# Shaping a minibinder against phosphoribosylglycinamide formyltransferase

The target was phosphoribosylglycinamide formyltransferase from Actinomycetota, possibly a single domain of it. Its site combined aromatic and aliphatic side chains with several basic ones.

Target sequence: MAFTAKQRASMLDTMRAIALALPEATEELTWGEHINFRVRKKIFCFPGDGDELTVKADPEERVALLGDPRVSPAPYLARGGWVRVQLTSPVDWDEVRELIHTSYRLIAPKKLAAQVE

Starting minibinder, 82 residues: PTLEELVKELEQDVKEHLLDNYERSKKYGYKLLSLEEGIENILEVLVDDEEERKELYKILKERFERKGVKGNSEEMIKKLRQ

Backbone model:
């Protein structure tokens, strides 16, 4: 049931492809060795080791998301509306893309957010 | 929330972040985050306004330092747990 290291590396690369396709998105290694994706210096996604995803949730969708047993309030970031989503096999990459895009739209300047979806 | 309530909540978030980083440091041998880095990390994610971040940074740093929390050592972690 757990993903192998090779699987997690491939999943991380898939999340990179999604996140870095977004306007002006960059990847950094900060926060004591955490990969994070940013737009205009603001973090919109922490992809973890590839088998989890931490993102800012749409306020109108957050309660419903937290009803999913794979989703929990993000440690020390929950006050900002961030959630942690555990990825399970088979991964729904459309769902992951939507979560990343939503977080991006909430964080990015409006001109950039308007270009997404 | 009042300013005092916000500051207390952010203080707890910073504490949890620094303690989590300490556990990762022990497990993987990475250097500890400093108090300042922990404050900056939490504020960059949870507080959008730059001027508000600057003001909150000063407040949080003073509060931690009054409790003896400073630097990036095991002594700092001991103080955090108190």
């Amino acid at each position: 049931m757990a993903f192998t290291a090779k699987q997690r590396a491939s999943m991380l690369d898939t999340m990179r492809a999604i996140a870095l396709a977004l306007p002006e998105a960059t990847e950094e290694l900060t926060w004591g060795e955490h990969i994070n994706f940013r737009v205009r210096k603001k973090i919109f996604c922490f992809p973890g080791d590839g088998d989890e995803l931490t993102v800012k949730a749409d306020p109108e969708e957050r309660v419903a998301l937290l009803g999913d047993p794979r989703v929990s309030p993000a440690p020390y970031l929950a006050r900002g509306g961030w959630v942690r989503v555990q990825l399970t096999s088979p991964v729904d990459w459309d769902e992951v893309r939507e979560l990343i895009h939503t977080s991006y739209r909430l964080i990015a300047p409006k001109k950039l957010a308007a270009q997404v979806e | 929330p009042t300013l005092e309530e916000l500051v207390k909540e952010l203080e707890q978030d910073v504490k949890e972040h620094l303690l989590d980083n300490y556990e990762r440091s022990k497990k993987y041998g990475y250097k500890l985050l400093s108090l300042e880095e922990g404050i900056e990390n939490i504020l960059e994610v949870l507080v959008d306004d730059e001027e508000e971040r600057k003001e909150l940074y000063k407040i949080l740093k003073e509060r931690f330092e009054r409790k003896g929390v400073k630097g990036n050592s095991e002594e700092m972690i001991k103080k955090l747990r108190q």

Every structure and outcome here reflects how a prediction model saw the interface, and none was measured in a lab.

At the start, the binder's first helix lay against target Tyr76 and Arg79 and reached Trp31 and His34. Its second helix met target Trp31, Arg38, Tyr76, Leu77 and Trp82. Each step applied swaps to the best binder so far, called the reference.

## The helices around target Trp31 and Tyr76

Step 1 was R24A+N41D+E44D. Binder Arg24 had rested against target His34, while binder Asn41 and Glu44 hydrogen-bonded to target Trp31, the glutamate also pairing with target Arg38. The modelled interaction became far weaker, and the binder could not be placed reliably. Aspartate may have been too short at position 44, though that swap was not isolated.

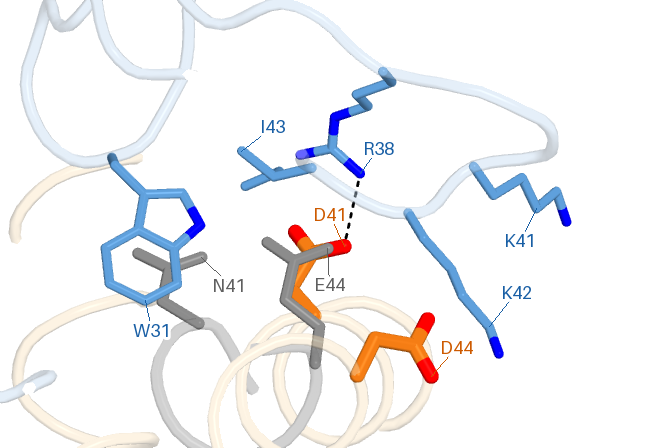
E44D and N41D near target Trp31 and Arg38, with old side chains gray, new ones orange and target residues blue. The close-ups each come from a single predicted structure, whose polar contacts are dashed; the text follows the consensus of the predictions, so the two can differ.

Step 2, N41Y+E44Y, replaced the same two partners of target Trp31 with aromatic rings. This weakened the modelled interaction. Binder Tyr41 touched target Trp31, Phe46 and Tyr76, and binder Tyr44 hydrogen-bonded to target Arg38 and the Lys41 backbone. The added contacts perhaps failed to repay the lost salt bridge.

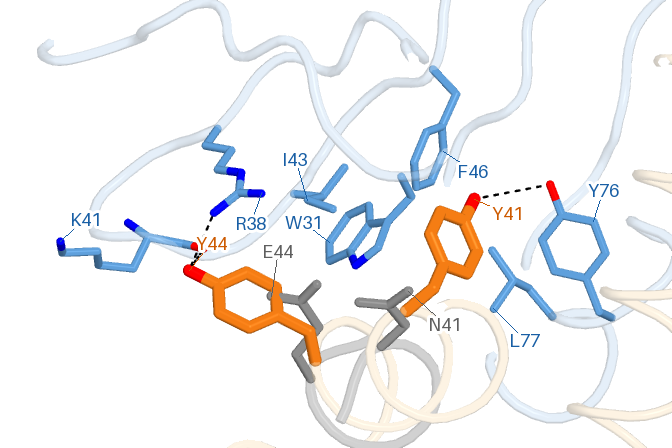
E44Y and N41Y among target Trp31, Arg38, Lys41 and Phe46.

In step 3, L32F+I42L+N72Q, only binder Ile42 had a steady partner, target Tyr76. The modelled interaction grew stronger, and this design became the reference. Binder Leu42 reached target Trp31 as well as Tyr76. Binder Asn21 and Arg24 gained hydrogen bonds to the backbone of target Gly32 and Glu33, respectively, and Arg24 paired with target Asp49. The binder may have seated better overall, but no single swap could be credited.

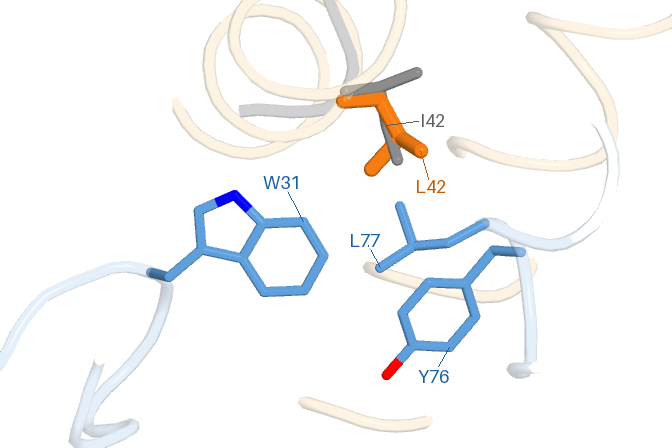
I42L beside target Trp31, Tyr76 and Leu77.

Step 4 tried E9D+R24K+V45A. Binder Glu9 had paired with target Arg79, Arg24 had met target Glu33, His34 and Asp49, and Val45 had nestled among target Trp31, Leu77 and Trp82. A much weaker modelled interaction followed. Asp9 kept the salt bridge, but Lys24 sat near the like charge of target Arg84, and Ala45 reached only Trp31. Repulsion and an underfilled hydrophobic patch were both plausible causes.

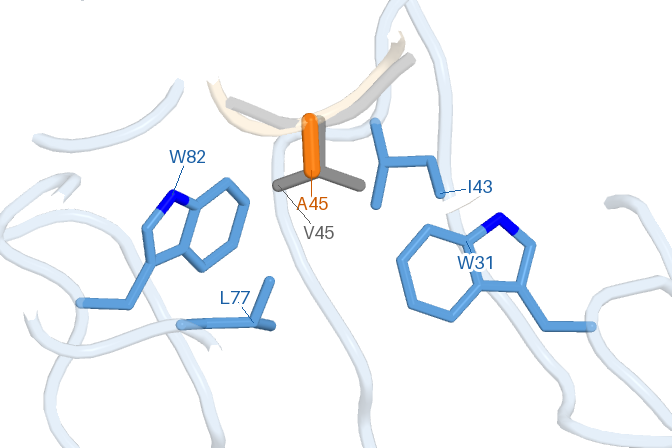
V45A facing target Trp31, Leu77 and Trp82.

Step 5, T2S+H17F+Q72N, changed two binder loop residues without steady contacts, along with His17, which lay against target Trp31 and Tyr76. The modelled interaction held about level, so the reference stayed. Binder Phe17 touched the same rings, suggesting that either aromatic side chain fitted, while binder Asn21 lost its hydrogen bond.

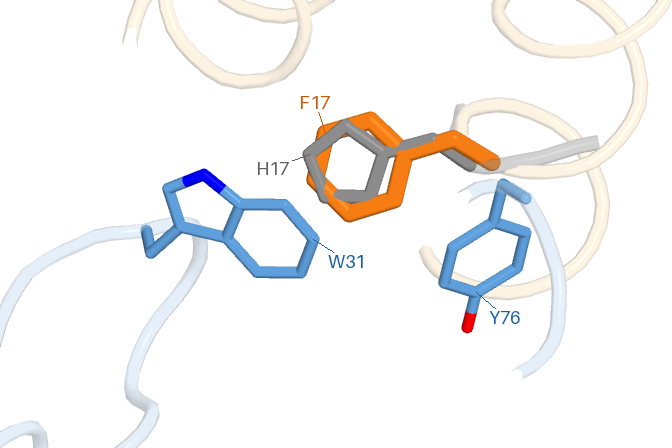
H17F beside target Trp31 and Tyr76.

Step 6 was E9D+E44L, at the binder glutamates paired with target Arg79 and Arg38. The modelled interaction weakened sharply. Asp9 still paired with Arg79, whereas Leu44 only grazed target Lys42. Leucine could supply neither the salt bridge nor the hydrogen bond to target Trp31, a likely cost, although E9D may also have contributed.

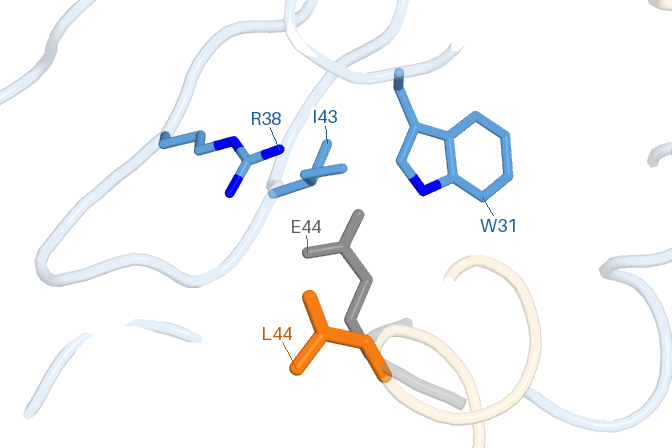
E44L near target Trp31, Arg38 and Ile43.

## The hydrophobic patch and the target's Gly32 loop

Step 7 made E16A+L42M. Binder Glu16 had brushed target Tyr76, and Leu42 had touched both that ring and target Trp31. The modelled interaction came out far weaker. Ala16 rested on Tyr76, while Met42 traded Trp31 for target Leu77, and several first-helix contacts disappeared. Flexible methionine may have braced the two rings less well than a branched side chain.

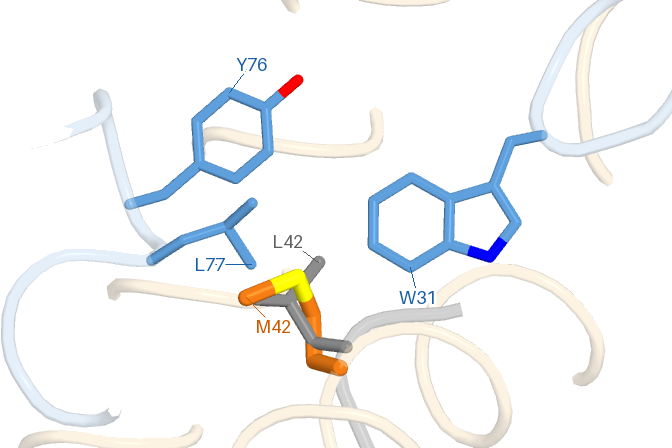
L42M with target Trp31, Tyr76 and Leu77.

Step 8, L33M+N41M+L46F, altered binder Leu33 at target Gly32, Asn41 at target Trp31, and Leu46 at target Leu77 and Arg79. It left the modelled interaction much weaker. The binder shifted, with both methionines on Trp31 and the new phenylalanine against target Leu77 and Gly80, while binder His17 lost Trp31. The reshaped side chains possibly pushed the helices out of register.

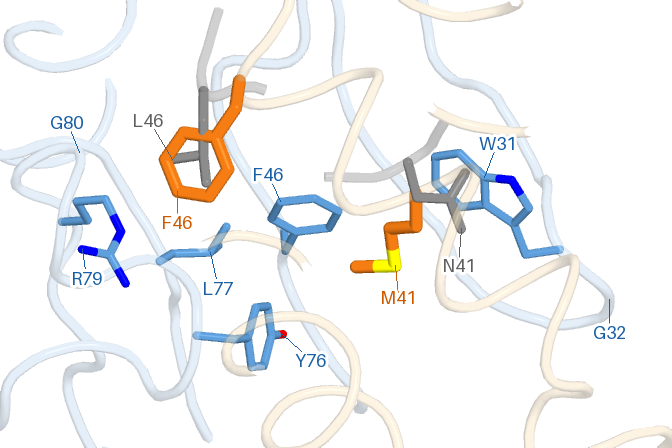
L46F and N41M near target Trp31, Phe46, Leu77 and Gly80.

Step 9 combined L10K+L33F+D48N. Binder Leu10 had skimmed target Arg79, Leu33 had covered target Gly32, and Asp48 had paired with target Lys42. The modelled interaction turned far weaker, with no dependable placement. Adding a positive charge and removing a negative one probably suited this basic surface poorly, and the ring may have crowded Gly32.

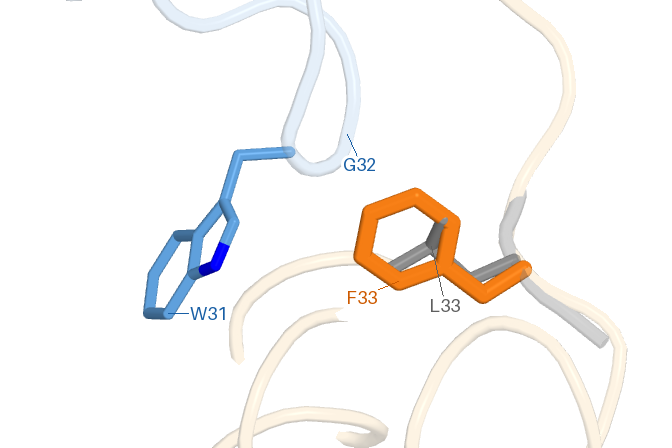
L33F laid onto the earlier design's pose, beside target Trp31 and Gly32.

In step 10, N21G+Y30F+L46D, the old binder residues had met target Gly32, Glu33, and Leu77 with Arg79, respectively. The result was a far weaker modelled interaction and an uncertain binding position. A charge against hydrophobic Leu77 could have been costly, as could glycine within a helix.

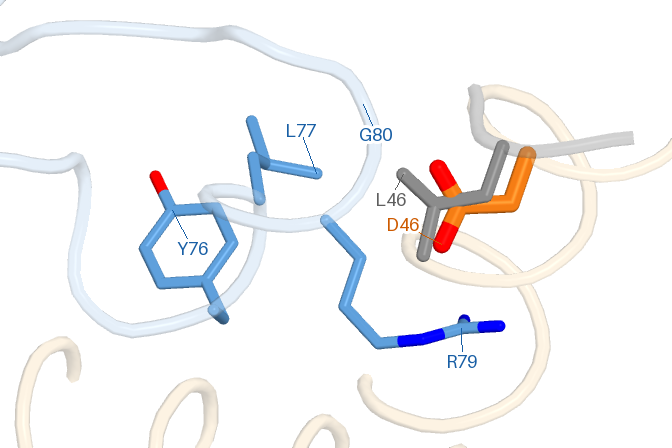
L46D near target Tyr76, Leu77 and Arg79.

## Around target Arg79 and Leu77

Step 11, E9K+L42F+E44S, changed the binder's partners for target Arg79 and Arg38, plus its leucine against target Trp31 and Tyr76. The modelled interaction weakened greatly, and no reliable arrangement emerged. Removing both acids and setting lysine opposite arginine offered a likely explanation, leaving the phenylalanine's effect unknown.

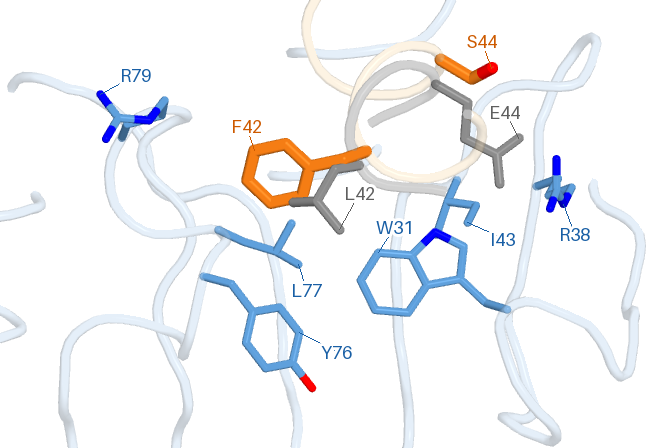
E44S and L42F laid onto the earlier design's pose, near target Trp31, Arg38 and Tyr76.

Step 12 was L6D+H17F. Binder Leu6 had no steady partner, and His17 lay against target Trp31 and Tyr76. The modelled interaction strengthened, and both swaps entered the reference. Asp6 formed a salt bridge with target Arg79 and Phe17 kept the ring contacts, although binder Arg24 let go of target Asp49. Since the combination containing H17F in step 5 had changed little, the new acid seemed the likelier contributor.

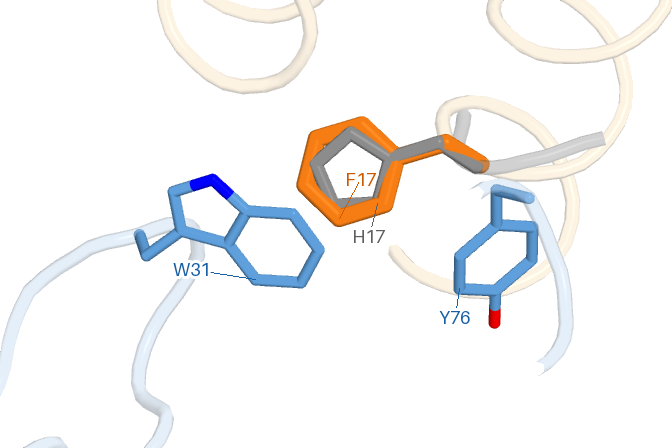
H17F against target Trp31 and Tyr76.

Step 13 tried L10K+E16D+L46V. Both binder leucines had leaned on target Arg79, Leu46 also on target Leu77, and Glu16 on target Tyr76. The modelled interaction was much weaker. The binder moved: Lys10 had no steady contact, Asp16 and Val46 made only glancing ones, and Asp6 lost its salt bridge. Shorter side chains and a positive charge near Arg79 probably loosened this end.

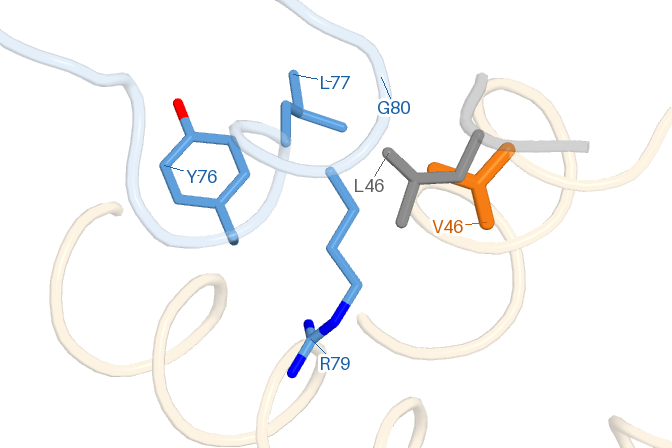
L46V beside target Leu77, Arg79 and Gly80.

## The aromatic centre and its rim

Step 14, Y28N+L42I+S73N, changed two binder residues lacking steady contacts and restored isoleucine where leucine had touched target Trp31 and Tyr76. A stronger modelled interaction made this the reference. Binder Ile42 now touched both rings, and binder Arg24 gained a hydrogen bond to the backbone of target Gly32. Neither asparagine engaged the target, so the contacts explained little, and the result cast doubt on leucine as the source of step 3's gain.

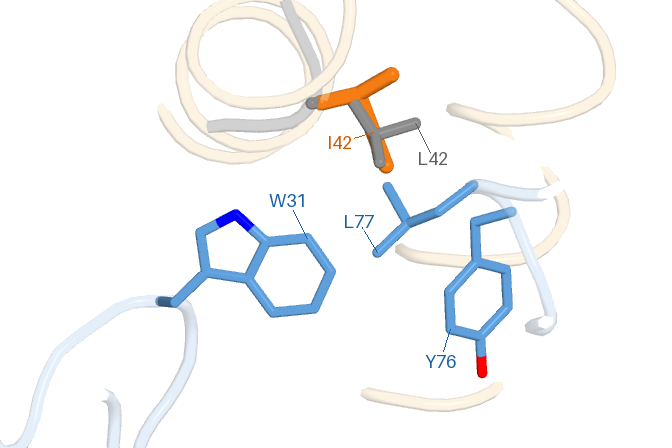
L42I among target Trp31, Tyr76 and Leu77.

Step 15 made R24Y+N41G+V45I. Binder Arg24 had held the backbone of target Gly32 and Glu33, Asn41 had met target Trp31, and Val45 had occupied the hydrophobic patch. The modelled interaction ended up far weaker. Ile45 additionally reached target Ile43 and Phe46, but Tyr24 kept only its contact with target His34, and Gly41 scarcely met Trp31. Lost hydrogen bonds may have outweighed the extra packing.

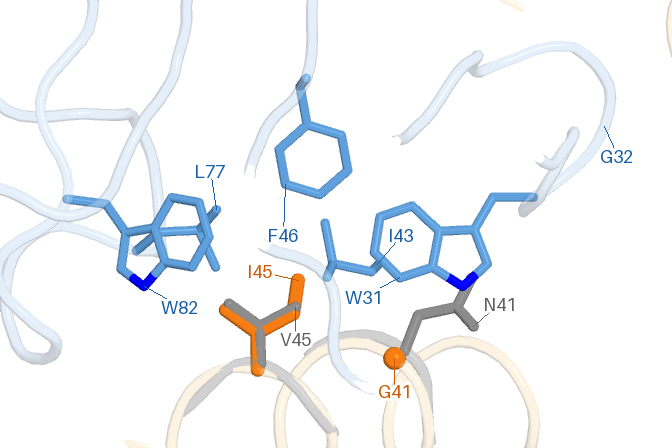
V45I and N41G with target Trp31, Ile43, Phe46 and Trp82.

In step 16, L3R+D13A+K78E, only binder Asp13 had a steady contact, with target Tyr76. The modelled interaction was essentially unchanged, and the swaps were not kept. Ala13 still touched Tyr76 and the other two remained unengaged, suggesting that this contact did not require an acid.

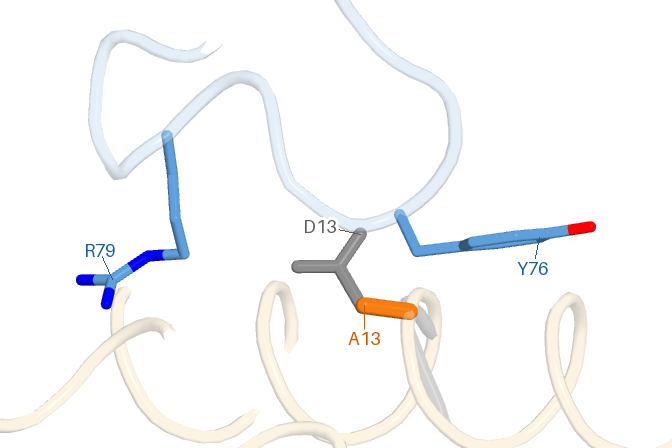
D13A near target Tyr76 and Arg79.

Step 17 was N21E+N41E. Binder Asn21 had lightly touched target Gly32, while Asn41 lay against target Trp31 with a backbone hydrogen bond. The modelled interaction got weaker. Glu21 hydrogen-bonded to target His34 and Glu41 kept the old contacts, but binder Glu44 no longer rested on Trp31. Repulsion between the acids at 41 and 44, a helical turn apart, was one possible cause.

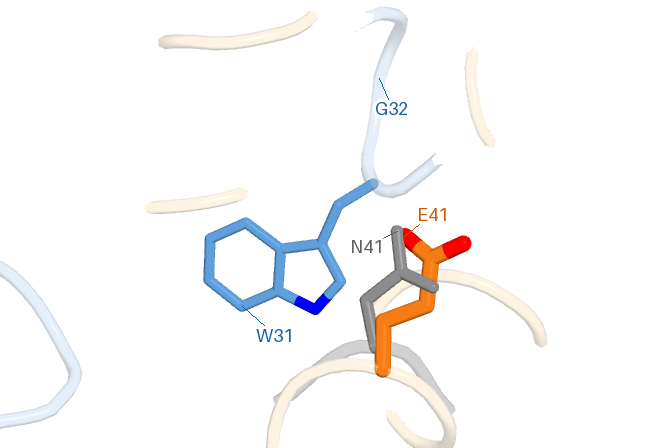
N41E beside target Trp31 and Gly32.

## The whole interface

The best design came from step 14 and differed from the start by L6D+H17F+Y28N+L32F+N72Q+S73N. Its modelled interaction was far stronger than the starting one, and its interface was predicted with confidence.

Final sequence: PTLEEDVKELEQDVKEFLLDNYERSKKNGYKFLSLEEGIENILEVLVDDEEERKELYKILKERFERKGVKGQNEEMIKKLRQ

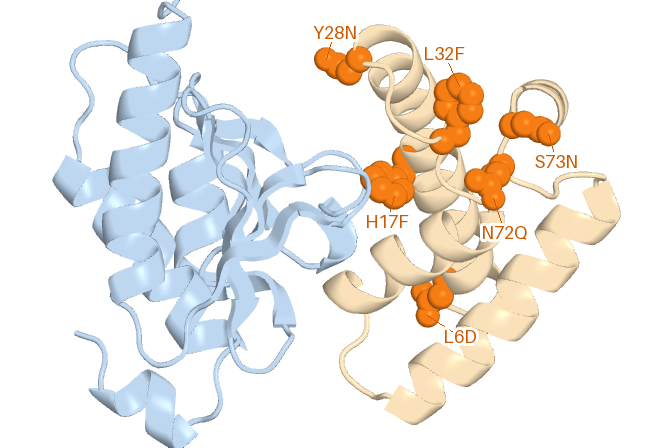
The final complex, with the target pale blue, the binder pale orange and side chains that differ from the start as orange spheres.

The predictions favored a snug hydrophobic centre: an aromatic ring at binder position 17 and isoleucine or leucine at 42 against target Trp31 and Tyr76, with binder Val45 and Leu46 over target Leu77. Around it they favored acids facing bases, with binder Asp6 and Glu9 at target Arg79, Glu44 at target Arg38, and Asp48 at target Lys42. Binder Asp20, Arg24 and Asn41 supplied hydrogen bonds to target Tyr76 and the Trp31 loop.

Because swaps always came in groups, the cautions apply to combinations. Predicted binding suffered in those that replaced binder Arg24, Asn41, Glu44 or Leu46, shrank Val45, or put lysine near target Arg79. Bulkier side chains that added contacts while displacing polar anchors were also disfavored.